# Mutating a nanobody against a Fusobacterium metallohydrolase

The target is a D-Ala-D-Ala carboxypeptidase family metallohydrolase from Fusobacterium.

Target sequence: MKKSYFTVEEISRSEMANKSNIKNIPNRLELHNIETITIPQMNIIREFLGVPIIVNSGYRCKELNRKVGGVYNSKHLEGLAVDGIPKGLNLRECWNKLRDSKYASLLDQCILYEKRGFIHFGFTVGIPRQQFFEK

Starting nanobody (VHH), numbered sequentially along the chain: QVQLQESGGGLVQAGGSLRLSCAASGTVSSIGNMGWYRQAPGKQREWVAGIGFLGNTEYADFVKGRFTISRDNAKNTVFLQMNSLKPEDTAVYYCNRLRGGRPDPNSPWGKGTQVTVSS

Co-folded model of the target and the binder:
């Protein structure tokens, strides 16, 4: 088995949760999503892009999601999303490279937040919609 | 440009089985997310089953438990194993690539393969 670039701890880490005394711990179903979908697919994406991806935000429990202003049906609540910052490549170039590759088929939604400086990588247990757009 | 060719249809008695194939060719190295559809005379084309790039599957309720979709990415081929066939399964079966949960508008439909189930 290849070495993983991401861990459950990294996906669940939140400074806002720590400062607000919020226990940001995935339940069994959310953990299953992180371990069997999000991490393996982020590993594929990380290898394809060839640069580190810093996790800005991953799993969010309901309390944390409300605290940070997340939508009520956010994929972060299910452990199925990562907001990440590729290091060493232009953000738009990374987004374009993914969109134009066969690996676009991994993503349910892939959202470029160019002015905010990150990419939202959204996954699903179902068949990915492969929606690429900007906000 | 992806070209899709369906095969494996035919005439079968009710309760029987058929295995459909969908072969992709052209300039792409991967067929991505794929779906099977069917169209009976006088009816709209309807979704039957889908399969993701990594192998996860979804099925329409009317075929759940009877049909199995699978893929061979090395051959750019998708299969539909159809068991316990009923006369209402009679239709032309098509495959296509999926985008946004629907057939990719840039992926032309093939000719399909006829499945006829006699009582």
């Amino acid at each position: 088995m290849k070495k993983s670039y991401f861990t459950v701890e990294e996906i669940s880490r939140s400074e806002m949760a720590n400062k607000s005394n919020i226990k940001n711990i995935p339940n069994r179903l959310e953990l299953h999503n992180i371990e069997t979908i999000t991490i393996p697919q982020m590993n594929i994406i990380r290898e394809f892009l060839g640069v580190p991806i810093i996790v800005n935000s991953g799993y969010r429990c309901k309390e944390l999601n409300r605290k940070v202003g997340g939508v009520y049906n956010s994929k972060h609540l299910e452990g199925l999303a990562v907001d990440g910052i590729p290091k060493g490549l232009n953000l738009r170039e990374c987004w374009n490279k993914l969109r134009d590759s066969k690996y676009a088929s991994l993503l349910d939604q892939c959202i470029l937040y160019e002015k905010r400086g990150f990419i939202h990588f959204g996954f699903t247990v179902g068949i990915p919609r492969q929606q690429f757009f900007e906000k | 440009q992806v070209q899709l060719q369906e095969s494996g249809g035919g005439l079968v008695q009710a309760g029987g089985s058929l295995r459909l194939s969908c072969a992709a060719s052209g300039t792409v190295s991967s067929i991505g997310n794929m779906g099977w559809y069917r169209q009976a005379p006088g009816k709209q084309r309807e979704w039957v089953a889908g399969i993701g790039f990594l192998g996860n599957t979804e099925y329409a309720d009317f075929v759940k438990g009877r049909f199995t979709i699978s893929r061979d990415n090395a051959k750019n081929t998708v299969f539909l194993q159809m068991n316990s066939l009923k006369p209402e399964d009679t239709a032309v079966y098509y495959c296509n690539r999926l985008r946004g949960g629907r057939p990719d508008p840039n992926s032309p439909w093939g000719k399909g393969t006829q499945v006829t189930v006699s009582s």

Every structure, and the effect of every mutation, comes from computation rather than measurement.

## Round 1: E58->F

The E58->F substitution sharply reduces predicted affinity for the target. In the starting design, binder E58 in CDR2 lies against target I127 and hydrogen bonds to its backbone. With phenylalanine there, the nanobody has no reliable predicted placement. The ring cannot make that hydrogen bond and may also be too bulky to fit beside this target loop. The starting design remains the current lead.

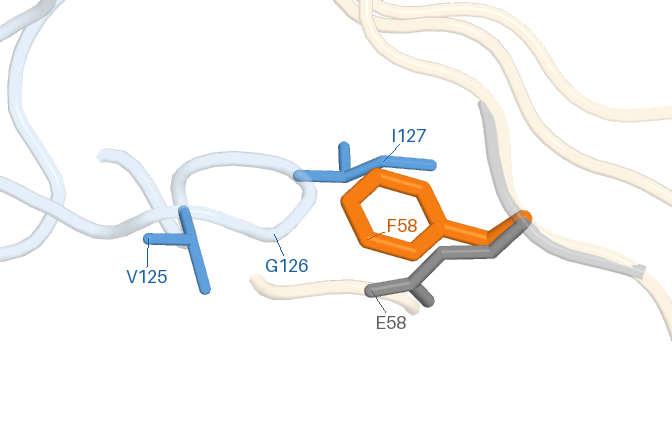
E58->F laid onto the starting pose near target V125, G126 and I127, with the old side chain in gray, the new one in orange and target residues in blue. Throughout, dashed lines are the polar contacts of just the one model drawn; only those that persist from model to model count as bonds in the text.

## Round 2: L54->F

Predicted binding to the target, given L54->F, drops. Binder L54 in CDR2 rests against Q41 and L106, both in target helices, whereas the variant settles into no dependable binding arrangement. Phenylalanine preserves the hydrophobic character, so its larger, more rigid shape is the likelier problem. The current lead keeps L54.

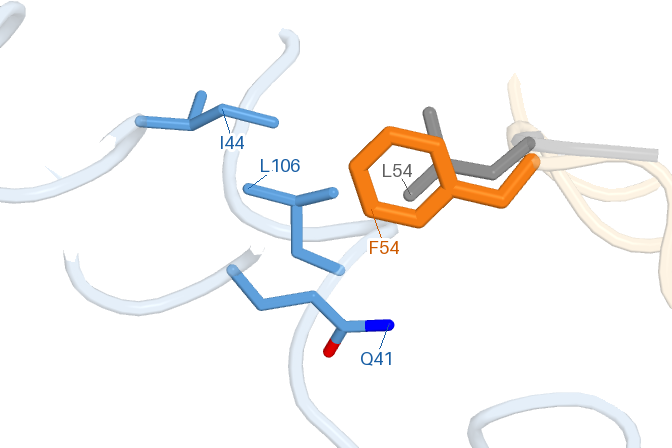
L54->F with target Q41, I44 and L106.

## Round 3: L54->S

After L54->S, computed affinity roughly holds. The short, polar serine only grazes target Q41 and L106, giving up the packing that leucine provides at little apparent cost. Taken with round 2, this suggests that the position tolerates a loss of bulk more easily than a gain. The mutation is not carried forward.

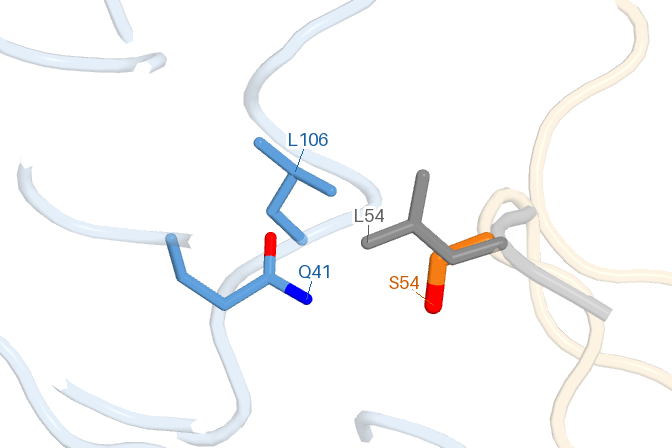
L54->S with target Q41 and L106.

## Round 4: S30->R

With S30->R, the nanobody is expected to bind the target less readily. Binder S30 in CDR1 sits against K102 in a target helix. Arginine would put a long, positively charged side chain beside that lysine, so repulsion or crowding is plausible, though the variant's placement is too uncertain to show either. S30 stays.

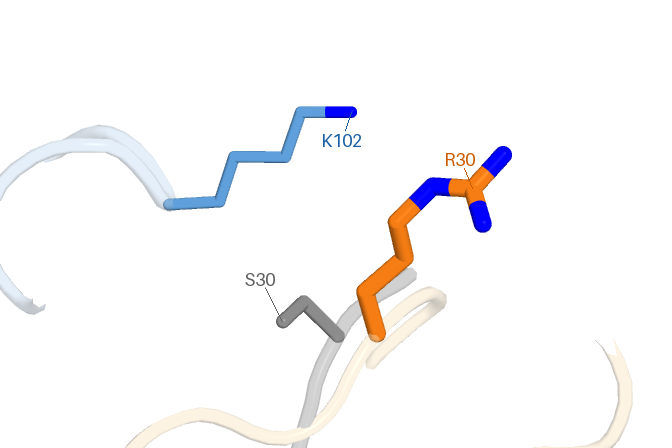
S30->R with target K102.

## Round 5: N33->M

According to the prediction, the N33->M variant binds the target far worse than the current lead. Binder N33 in CDR1 hydrogen bonds to target Q130 and to the backbone of target S105 and P128, while also leaning on target I127. The variant yields no trustworthy complex. An amide can both donate and accept hydrogen bonds, and the largely nonpolar methionine probably leaves those partners unsatisfied. N33 is retained.

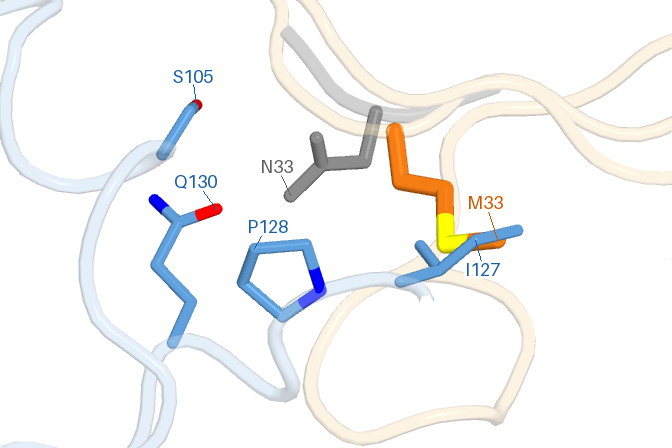
N33->M laid onto the earlier design's pose, with target S105, I127, P128 and Q130.

## Round 6: G50->L

For G50->L, the model expects binding to fall steeply. Binder G50 in CDR2 makes only glancing contact with target I127, and with leucine in its place the nanobody cannot be positioned with confidence. The absence of a side chain may leave room for the target loop or for neighbouring binder residues. The current lead is unchanged.

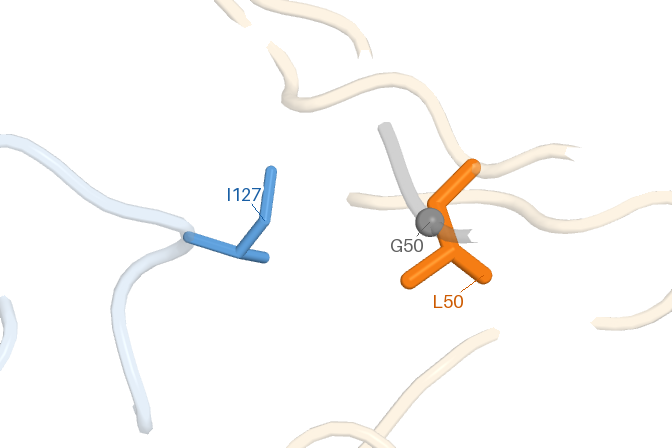
G50->L with target I127.

## Round 7: N56->I

The N56->I substitution enhances predicted affinity for the target. Binder N56 in CDR2 hydrogen bonds to the backbone of target G126, and isoleucine trades that bond for packing against target G126 and I127. Elsewhere, binder N33 loses its hydrogen bond to target Q130, and binder F53 loses its packing against target L106.

Covering the loop with a nonpolar side chain appears to outweigh these losses, perhaps because the original hydrogen bond offers little over one to water. N56->I is carried forward in the current lead.

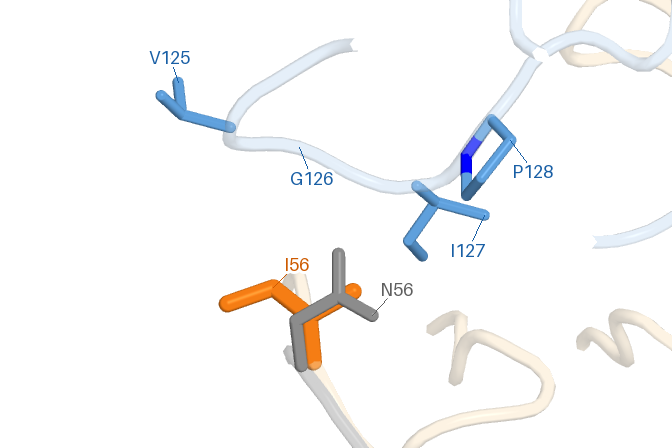
N56->I with target V125, G126, I127 and P128.

## Round 8: R99->V

Modelled binding, given R99->V, stays about level. Binder R99 in CDR3 lies against target Q130, while the shorter valine only brushes target R129 and Q130. Neither the reach nor the charge of arginine seems essential here. The current lead keeps R99.

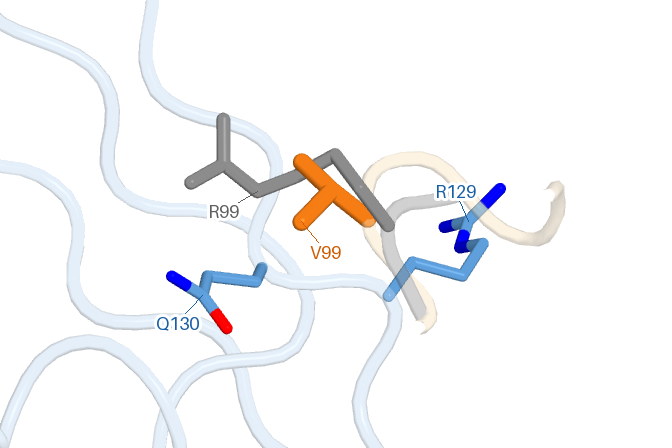
R99->V with target R129 and Q130.

## Round 9: L98->I

As a result of L98->I, computed affinity increases. Binder L98 in CDR3 scarcely reaches target I127 and Q130, whereas isoleucine packs against I127. The two side chains are the same size, but isoleucine branches closer to the backbone, which may put its nonpolar surface where the target can meet it.

The wider interface shifts too. Binder N33 regains its hydrogen bond to target Q130, binder F53 again meets target L106, and binder L54 picks up target I44. In exchange, N33 loses its bond to the backbone of target P128, and binder G100 loses a backbone-to-backbone bond with target R129. The gain may reflect this resettling as well as the local fit. L98->I joins N56->I in the current lead.

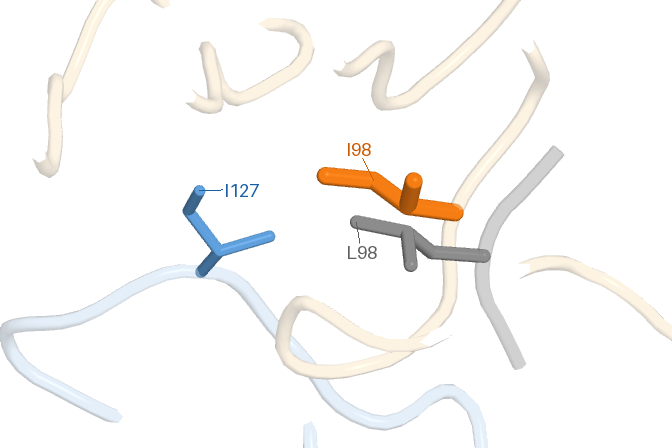
L98->I with target I127.

## Round 10: G32->A

Carrying G32->A, the nanobody is predicted to bind much less readily. Binder G32 in CDR1 only skims target S105, yet adding a methyl group leaves no convincing bound arrangement. So light a contact does not explain the loss. Glycine may permit a backbone shape or a close approach that positions its neighbour N33. G32 stays.

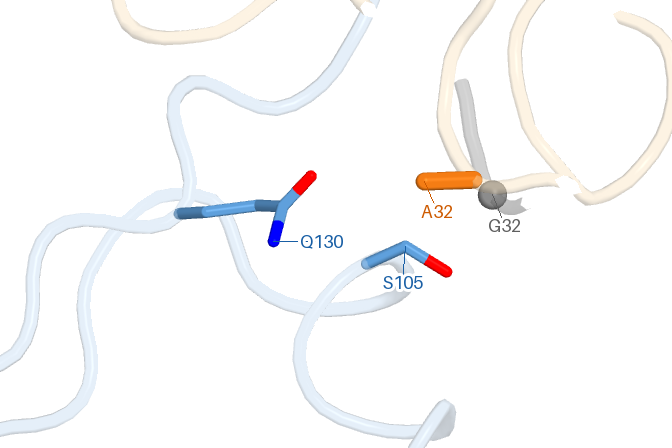
G32->A with target S105 and Q130.

## Round 11: G32->K

The prediction has the G32->K variant binding far worse than the current lead. Where glycine lightly touches target S105, lysine makes only marginal contact with target S105 and Q130. Binder N33 loses its hydrogen bond to Q130, and binder I98 and R99 lose their packing against target I127 and Q130, respectively. The bonds from binder N33 and G100 to the backbone of target P128 and R129 return, but apparently do not compensate.

Since both a small and a long side chain are costly, the position probably depends on glycine's flexibility or minimal size. The mutation is set aside.

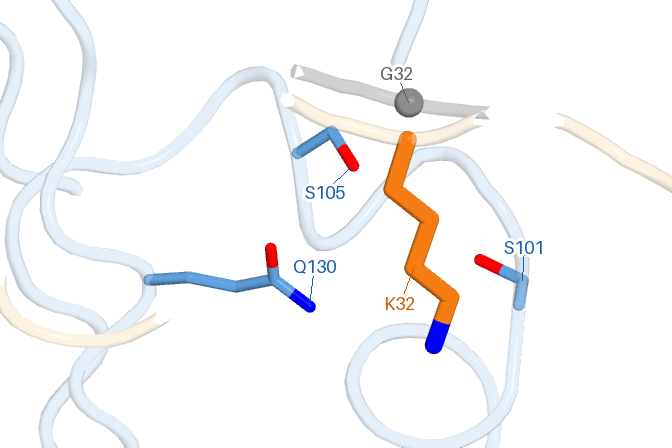
G32->K with target S101, S105 and Q130.

## Round 12: G101->R

For G101->R, binding is expected to rise. Binder G101 in CDR3 just brushes target I127, and the arginine makes no consistent contact with the target, so direct contacts do not explain the improvement. One possibility is that replacing a flexible glycine steadies the CDR3 loop. The current lead becomes N56->I/L98->I/G101->R.

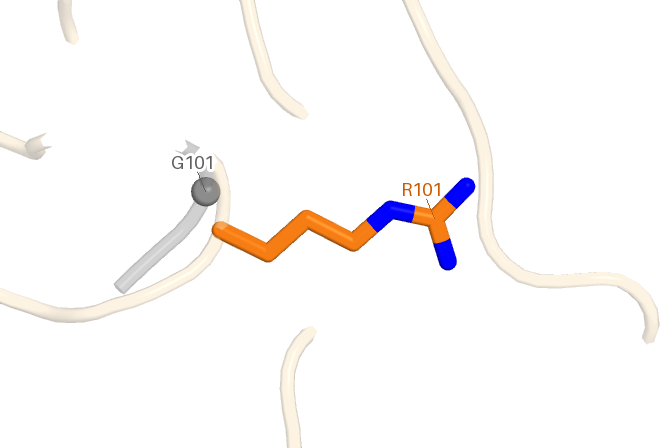
G101->R, with no target residue close enough to be drawn.

## Round 13: G100->T

The G100->T substitution greatly reduces predicted affinity. In the current lead, the backbone of binder G100 in CDR3 hydrogen bonds to the backbone of target P128, while threonine keeps no stable contact with the target. Binder R99 also loses its packing against target R129. Binder N33 gives up its bond to target Q130, gaining packing against target S105 and a bond to the P128 backbone.

Threonine's branched side chain restricts the main chain and may prevent the conformation that pairs CDR3 with the target loop. G100 is retained.

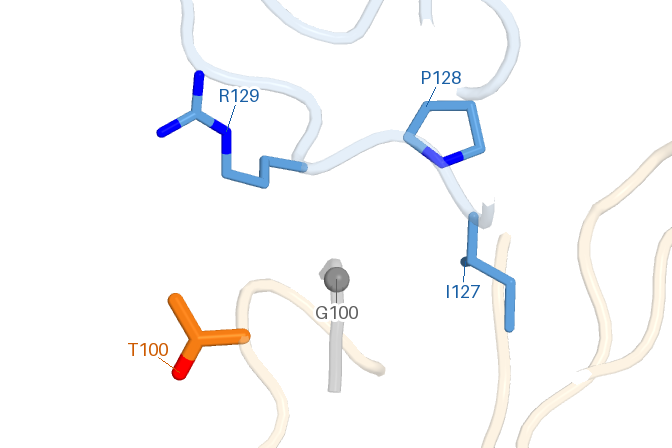
G100->T with target I127, P128 and R129.

## Round 14: S107->T

Computed binding, given S107->T, stays essentially level. Neither serine nor threonine at this binder CDR3 position makes lasting contact with the target, so the extra methyl group probably has little to act on. The current lead keeps S107.

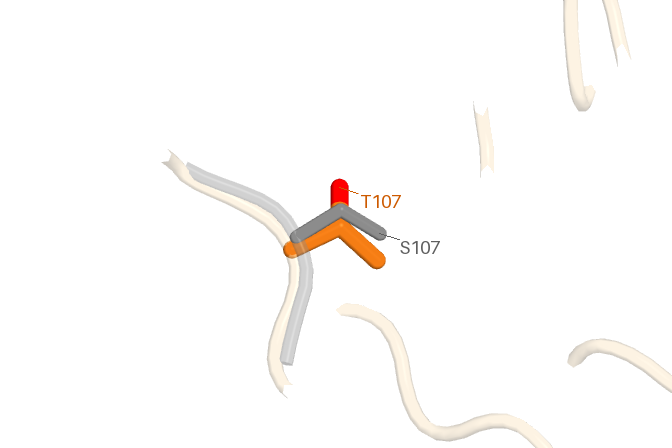
S107->T, with no target residue near enough to appear.

## Round 15: F53->L

Following F53->L, predicted affinity more or less holds. Binder F53 in CDR2 spreads across target K102, S105 and L106, whereas leucine packs only against S105. Binder N33 gains packing against S105 as well, which may offset part of the loss. An aromatic ring appears optional on this helical patch, but leucine offers no clear gain and is not carried forward.

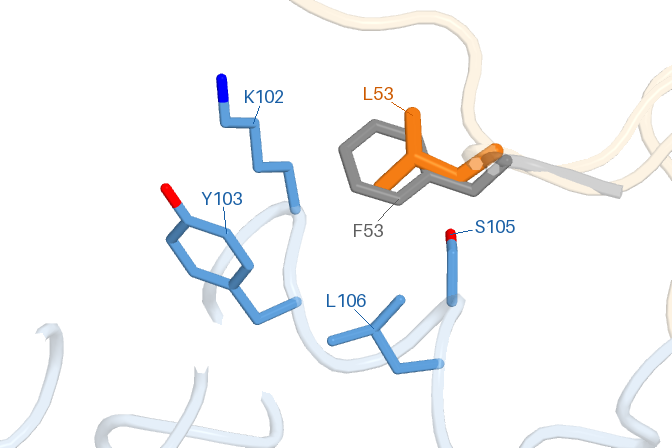
F53->L with target K102, Y103, S105 and L106.

## Round 16: V28->T

With V28->T, the nanobody is expected to bind much as before. Binder V28 in CDR1 has no persistent contact with the target, and neither does the similarly shaped threonine. The added polarity presumably falls outside the interface. The current lead is unchanged.

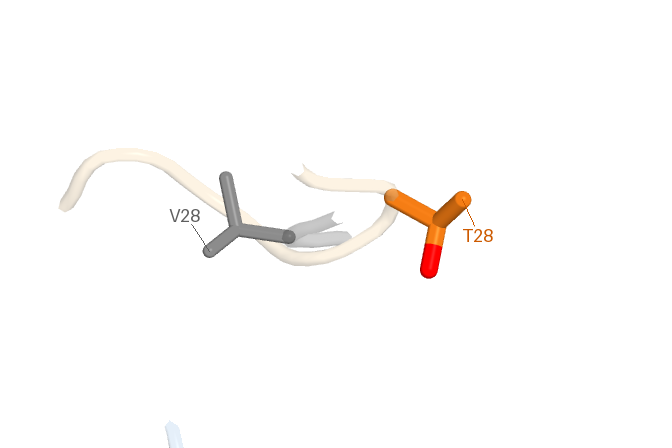
V28->T, with no target residue close enough to show.

## The final design

The best design is N56->I/L98->I/G101->R. It is predicted to bind far better than the starting nanobody, with moderate confidence in the modelled interface.

Final sequence: QVQLQESGGGLVQAGGSLRLSCAASGTVSSIGNMGWYRQAPGKQREWVAGIGFLGITEYADFVKGRFTISRDNAKNTVFLQMNSLKPEDTAVYYCNRIRGRRPDPNSPWGKGTQVTVSS

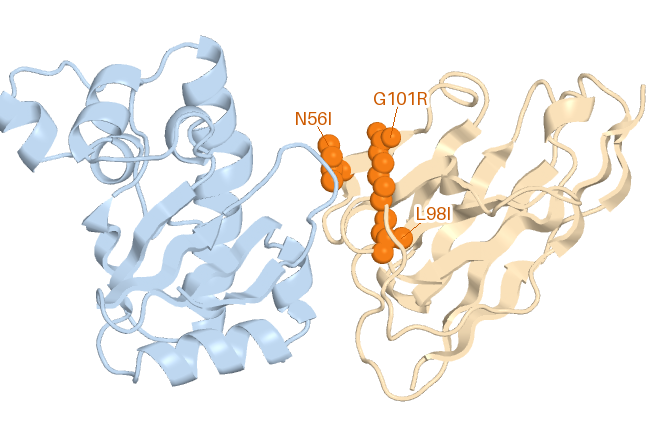
The whole final complex, with the target in pale blue, the binder in pale orange and the side chains changed by N56->I/L98->I/G101->R as orange spheres.

## What this target wants from a binder

The predictions favor a close fit around the target loop from G126 to Q130. Branched, nonpolar isoleucine suits binder positions 56 and 98, which end up against target G126 and I127, respectively. Polar residues are favored alongside them. Binder N33 hydrogen bonds to target Q130 and the S105 backbone, and binder E58 lies against target G126 and I127, although its starting hydrogen bond is absent from the final model. Methionine at 33 and phenylalanine at 58 both carry large predicted costs.

Glycine is favored at binder positions 32, 50 and 100, where every replacement tried is strongly penalized, even when the glycine hardly touches the target. Binder position 101 differs, preferring arginine for reasons the contacts do not reveal.

Against the target helices, the predictions tolerate smaller side chains better than larger ones. Binder position 53 accepts phenylalanine or leucine, and 54 accepts leucine or serine. Phenylalanine at 54 is best avoided, as is arginine in place of the small S30 beside target K102. The changes tried at binder positions 28, 99 and 107 make little predicted difference.